The target is the archaeal small ribosomal subunit protein uS19: MALRELKFYGKSQEELKQMSIKEFAQLVPARQRRSLLKGFSDAQKSFLKKLEKKGNNVKTHCRNMIVIPQLLDRNIMIYSGKEFVPLTITVEMLGHYLGEFVMTRRKVSHNAPGIGATKSSSSISVR

The starting binder is a 63-residue minibinder: SREEELEREVRKFLDTSKEQGWTPRAIRRIIKRGFDPRMLRIAKRLAREEERYRYVRDIVKGI

In silico complex, binder last:
Amino acid sequence: MALRELKFYGKSQEELKQMSIKEFAQLVPARQRRSLLKGFSDAQKSFLKKLEKKGNNVKTHCRNMIVIPQLLDRNIMIYSGKEFVPLTITVEMLGHYLGEFVMTRRKVSHNAPGIGATKSSSSISVR
Amino acid sequence: SREEELEREVRKFLDTSKEQGWTPRAIRRIIKRGFDPRMLRIAKRLAREEERYRYVRDIVKGI
Repeated sequence: MALRELKFYGKSQEELKQMSIKEFAQLVPARQRRSLLKGFSDAQKSFLKKLEKKGNNVKTHCRNMIVIPQLLDRNIMIYSGKEFVPLTITVEMLGHYLGEFVMTRRKVSHNAPGIGATKSSSSISVR
Repeated sequence: SREEELEREVRKFLDTSKEQGWTPRAIRRIIKRGFDPRMLRIAKRLAREEERYRYVRDIVKGI
């Protein structure tokens, strides 16, 4: 008995890659759906264009890019605030933001004491 | 069996996430959105029973 729907896992990678953005948007939560239907920013469009042309190993700062099927099985490099981190896109990542998968690297941990500090780990589990 | 399929799927997800170094936050969000109660129970069990999955314990805490 299936205990949850595996919306992305029930489709092959080729089937997912053939989906339009509008079709894919129907499979993700409402917030991401609204964002996808609104369209991509100029930076996001530039990233997608480069990825289409090069195929792999495209660097991007677009941490707010939603993982779409067009990105599946590609190796990209996403900026962490200090360096580019390689990331291979898998089906589980669909519908999430790229930045979620890469730690934000801030070198000066003492530079912002108590203003959105990295100490969020000390208080997040109670929220 | 269904249980074995779910465990295999959970292990595959956890192994992939570790290999690629995903943030704990991303892993938690994917689990919250995509895991049904049985898959979540399996993930919590693996985190207790296997050293290689111990890092998952904090990730799924409170789910």

The site on the target combines helical residues E92, M93, E100 and F101, strand residues P86, L87 and T88, and loop residues L3, R4, K7, F8, T90, H96, V102 and M103. It mixes hydrophobic side chains with charged and polar ones. All structures and effects described here come from computation, and none has been confirmed by experiment. Each design is made from, and compared with, the best one so far, called the template. Replacements always refer to the binder.

Design 1 combines L6T, E9Y, T23N and R33E, and is predicted to strengthen binding greatly. The starting binder cannot be placed reliably on the target, whereas this one can. In helix 1, T6 rests against target L3, while Y9 lies against target R4 and E92 and hydrogen-bonds to E92. In the following loop, N23 makes a backbone-to-backbone hydrogen bond with target F101 and nestles against F101 and M103. E33, in helix 2, only grazes target H96. The four replacements arrive together, so none can take the credit alone. This design becomes the template.

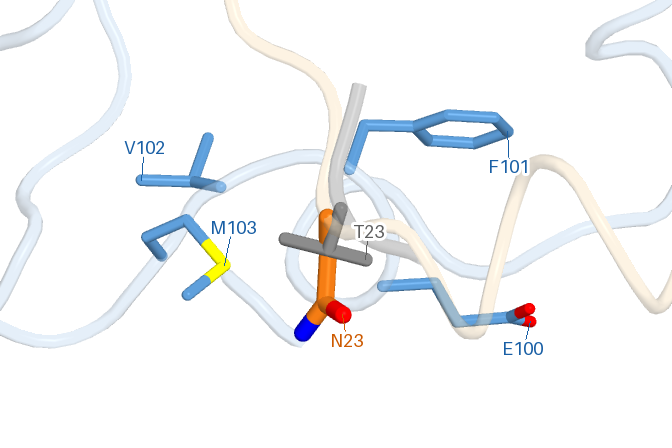
T23N beside target E100, F101, V102 and M103, with the old side chain gray, the new one orange and target residues blue. Only one of the repeated predictions is pictured each time, with dashes for its possible hydrogen bonds; the description keeps to bonds found in a majority of the models.

Design 2 makes the replacement K12R in helix 1, and predicted binding is reduced. K12 sits near the like charge of target R4; arginine keeps that positive charge and finds no stable partner. The binder shifts on the target, but the contacts offer no clear cause for the loss. The template stays.

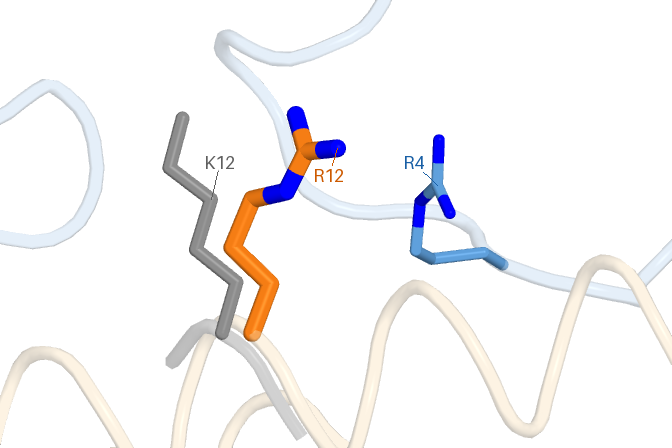
K12R with target R4.

Design 3 carries Y9K, which is predicted to weaken binding. Tyrosine lies against target R4 and E92 and hydrogen-bonds to E92, whereas lysine merely brushes target E5 as the binder moves. A flexible positive chain is apparently no substitute for a ring with a hydroxyl, even near a glutamate. Y9 is retained.

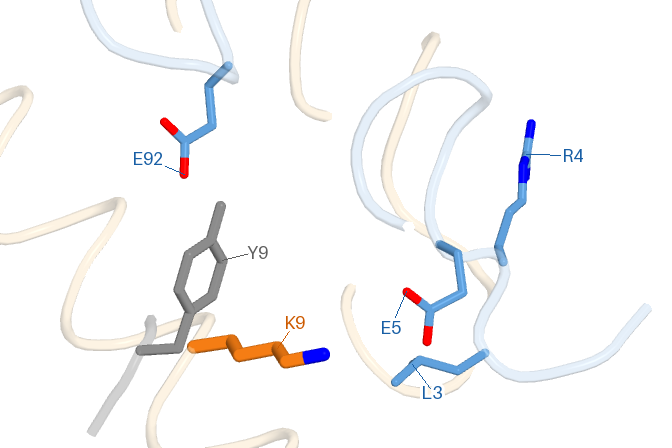
Y9K with target L3, R4, E5 and E92.

Design 4 introduces Y55F in helix 4, and predicted binding improves. Neither residue makes lasting contact with the target. The binder does settle differently, and its Y9 gains contact with target L3, so removing the hydroxyl may act indirectly. F55 joins the template.

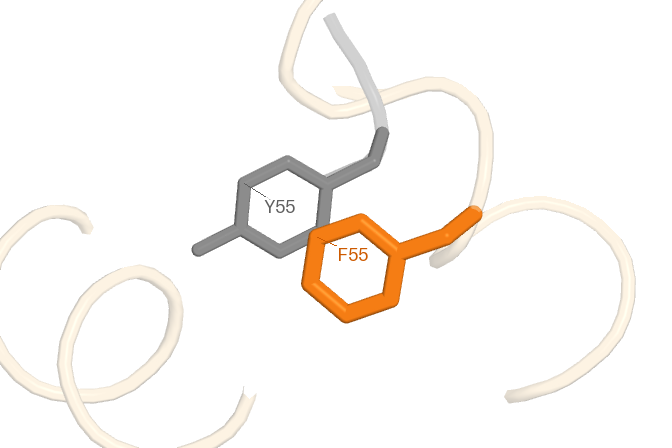
Y55F, with no target residue close enough to be drawn.

Design 5 tries K12R on this template, and predicted binding falls sharply. K12 has no persistent partner here, and R12 only skims target L3. The binder shifts and its Y9 loses contact with L3, which may contribute, although so small a change hardly explains the size of the effect. Lysine stays.

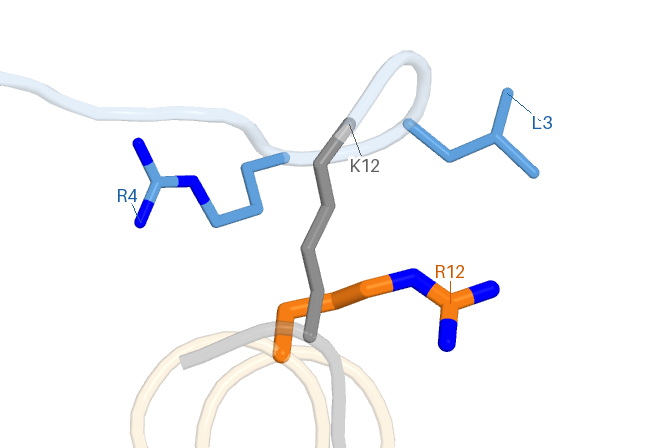
K12R with target L3 and R4.

Design 6, with Y9F, is predicted to weaken binding greatly. The ring still lies against target E92, but the hydrogen bond is gone, as is the contact with target L3, and the binder is displaced. The two side chains differ only by a hydroxyl, which suggests that its bond to E92 helps hold helix 1 in place. The template keeps tyrosine.

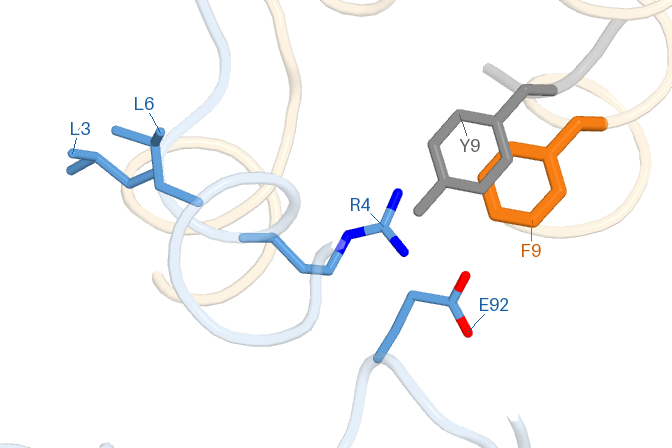
Y9F with target L3, R4, L6 and E92.

In design 7 the replacement is N23F, and predicted binding is greatly reduced. N23 bonds to the backbone of target F101 and fits against F101 and M103; with phenylalanine, the binder has no dependable placement. A bulky ring might look suited to these hydrophobic neighbors, but it may prevent the close approach that a bond between backbones requires. N23 remains.

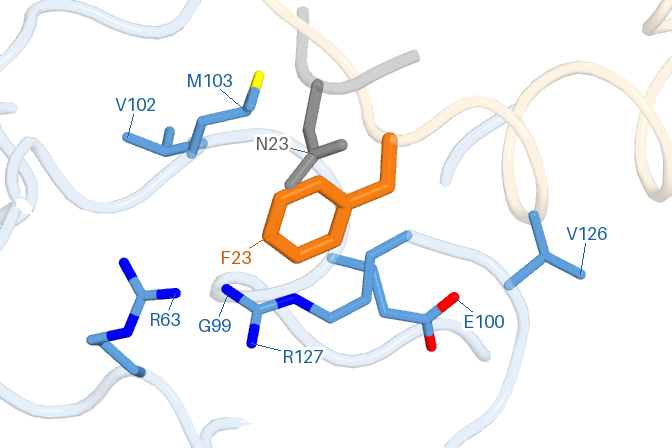
N23F with target R63, G99, E100, V102, M103, V126 and R127.

Design 8 combines N23H, R25L, A26I and G34N, and the result is a large drop in predicted binding. In the template, N23 bonds to target F101 and A26 sits against target E100 and F101, while R25 and G34 have no regular partners. The variant cannot be positioned with confidence. Larger side chains at 23 and 26 could crowd the interface, but the four effects cannot be separated. None is kept.

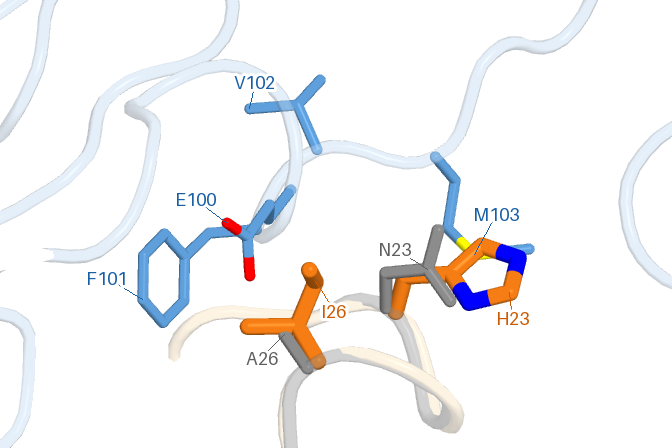
N23H and A26I, laid onto the template's pose, with target E100, F101, V102 and M103.

Design 9 tests K12I, which is predicted to weaken binding substantially. Neither lysine nor the branched, hydrophobic isoleucine holds a contact with the target. The binder shifts, but the contacts leave the loss unexplained. The template is unchanged.

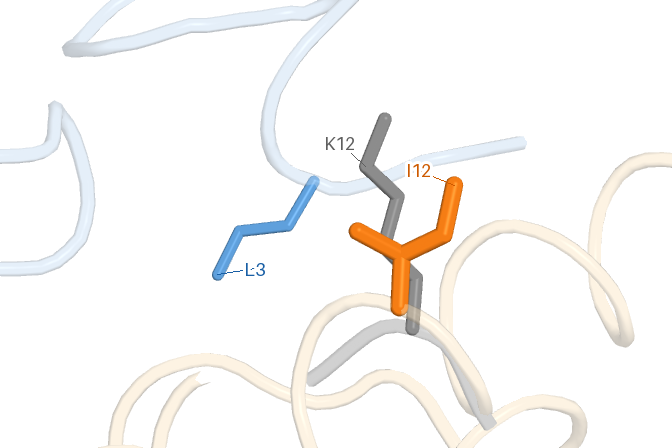
K12I with target L3.

Design 10 places W22V in the loop after helix 1, and predicted binding is reduced. Tryptophan spans target M93 and F101, whereas valine reaches only F101 and the binder moves. This hydrophobic patch seems to need a side chain broad enough to cover both. W22 stays.

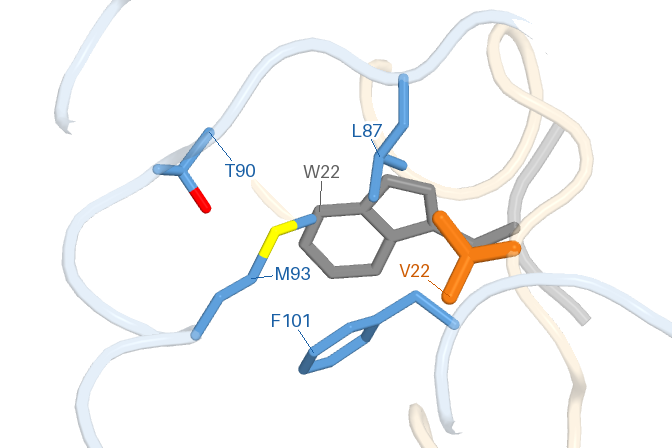
W22V with target L87, T90, M93 and F101.

Design 11 brings together Y9E, K12R, N23T and E33R, and is predicted to weaken binding markedly. E9 gives up tyrosine's contacts with target L3 and E92 and just grazes E5, while R12 brushes L3 and E5. T23 exchanges the bond to target F101 for one to the backbone of E100, and lies against V102 and M103. R33 gains a hydrogen bond and closer contact with target H96, but binder R29 loses its contact with H96 as the binder shifts. The new bonds evidently do not offset the losses, though no single replacement can be blamed. All four are dropped.

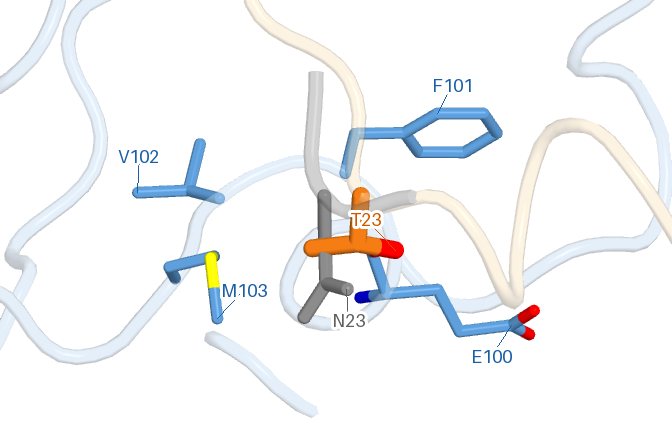
N23T with target E100, F101, V102 and M103.

Design 12 carries N23D alone, and predicted binding is much reduced. Aspartate keeps the backbone bond to target F101 and the contacts with F101 and M103, although the binder shifts. Since the two side chains are nearly the same shape, charge is a plausible cause: a carboxylate may be unwelcome beside these hydrophobic residues and the acidic target E100. Asparagine is retained.

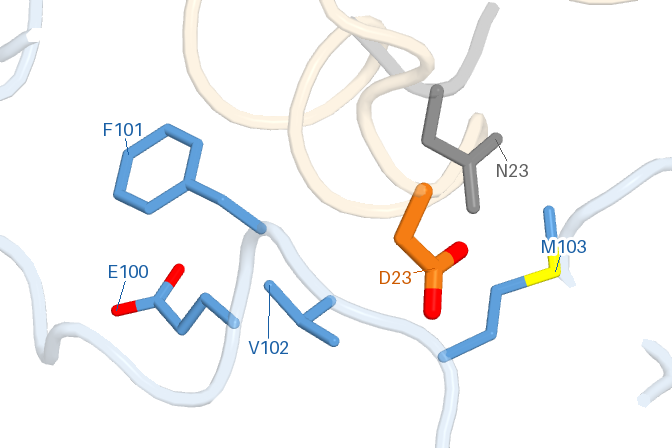
N23D with target E100, F101, V102 and M103.

Design 13 combines Q20T, N23D, P24F and R25V, and predicted binding drops steeply. In the template, Q20 lies against target T88 and hydrogen-bonds to its backbone, N23 holds target F101, P24 lightly touches target M103, and R25 has no fixed partner. The variant has no reliable placement. N23D is already costly by itself, so little can be inferred about the other three. The template stays.

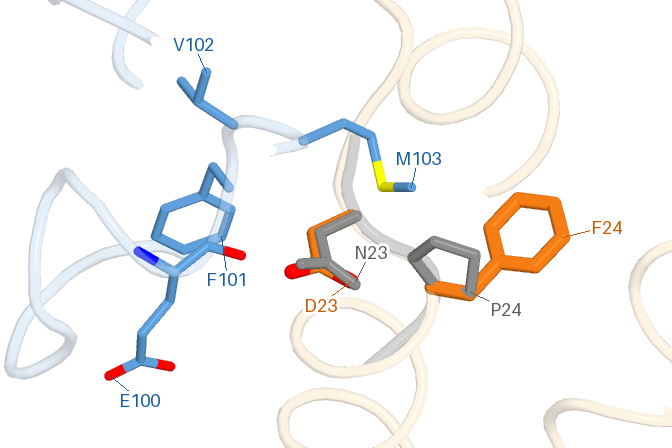
N23D and P24F, laid onto the template's pose, with target E100, F101, V102 and M103.

Design 14 makes the replacement F13K in helix 1, which is predicted to weaken binding severely. F13 rests against target E92, and with lysine the binder can no longer be placed confidently. As at position 9, offering this glutamate a positive charge does not make up for removing a ring, perhaps because the ring supplies a firm surface or supports the binder's fold. F13 is kept.

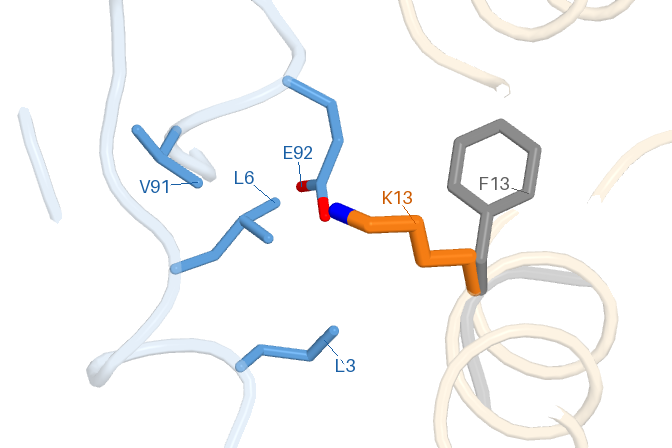
F13K, laid onto the template's pose, with target L3, L6, V91 and E92.

Design 15 introduces G34M in helix 2, and is predicted to strengthen binding. Glycine makes no lasting contact, whereas methionine reaches target F8 and E92. The binder adjusts, and its E33 gains a hydrogen bond to target H96. The long, flexible, nonpolar side chain probably fills vacant space, and it may also steady the helix better than glycine. M34 enters the template.

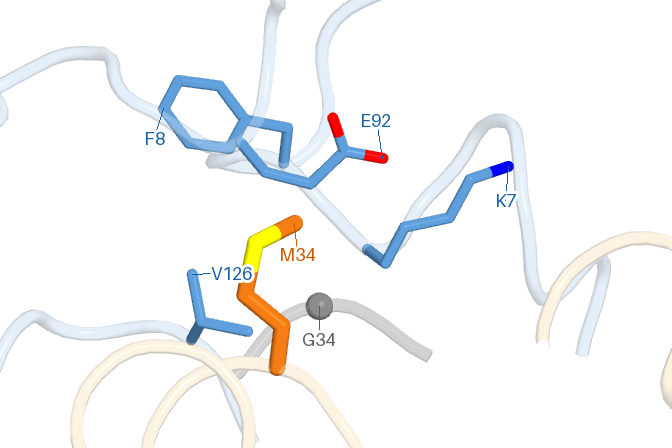
G34M with target K7, F8, E92 and V126.

Design 16 applies K12R to this template, and predicted binding is essentially unchanged. Neither residue engages the target consistently, though the binder shifts and its Y9 gains contact with target L6. The cost of this replacement thus appears to depend on the rest of the binder. With no gain, lysine stays.

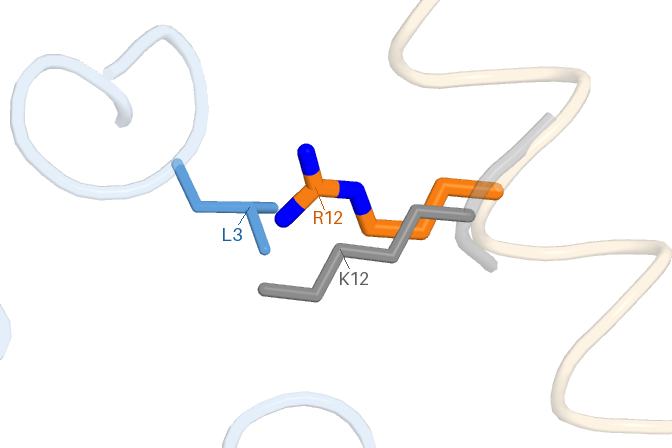
K12R with target L3.

The best design overall is design 15, which carries L6T, E9Y, T23N, R33E, G34M and Y55F. It has a confidently modelled interface and far stronger predicted binding than the starting binder.

Its sequence is: SREEETERYVRKFLDTSKEQGWNPRAIRRIIKEMFDPRMLRIAKRLAREEERYRFVRDIVKGI

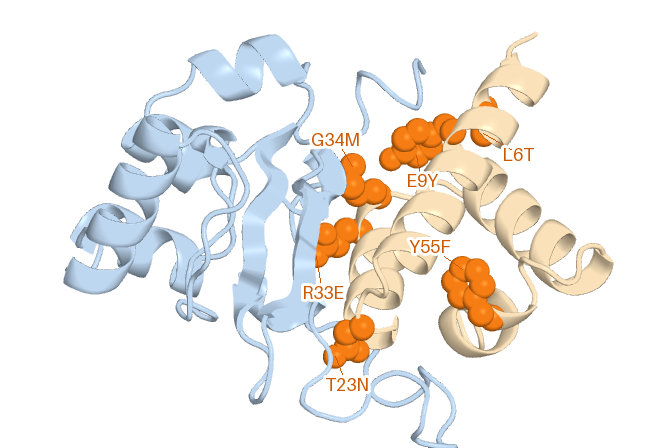
The whole final complex, with the target pale blue, the binder pale orange and side chains that differ from the start shown as orange spheres.

The predictions favor a binder that surrounds target E92 with aromatic and nonpolar side chains: tyrosine at 9, whose hydroxyl can bond to it, phenylalanine at 13, and methionine at 34, which also reaches target F8. Around target F101, they favor a broad tryptophan at 22 that also covers M93, and a compact, neutral asparagine at 23, where the two backbones meet.

In the modelled interface, binder P24 lies against target M103, A26 against E100 and F101, and I30 against E92, H96 and F101. Polar links run from binder Q20 to the backbone of target T88 and from E33 to H96, with a salt bridge from R29 to E100. None of these positions is tested alone, so their preferences are less certain. Away from direct contact, the predictions prefer phenylalanine at 55 and give no reason to replace lysine at 12. They argue against lysine at 9 or 13, losing the hydroxyl at 9, shrinking 22 to valine, and putting a bulky ring or a negative charge at 23.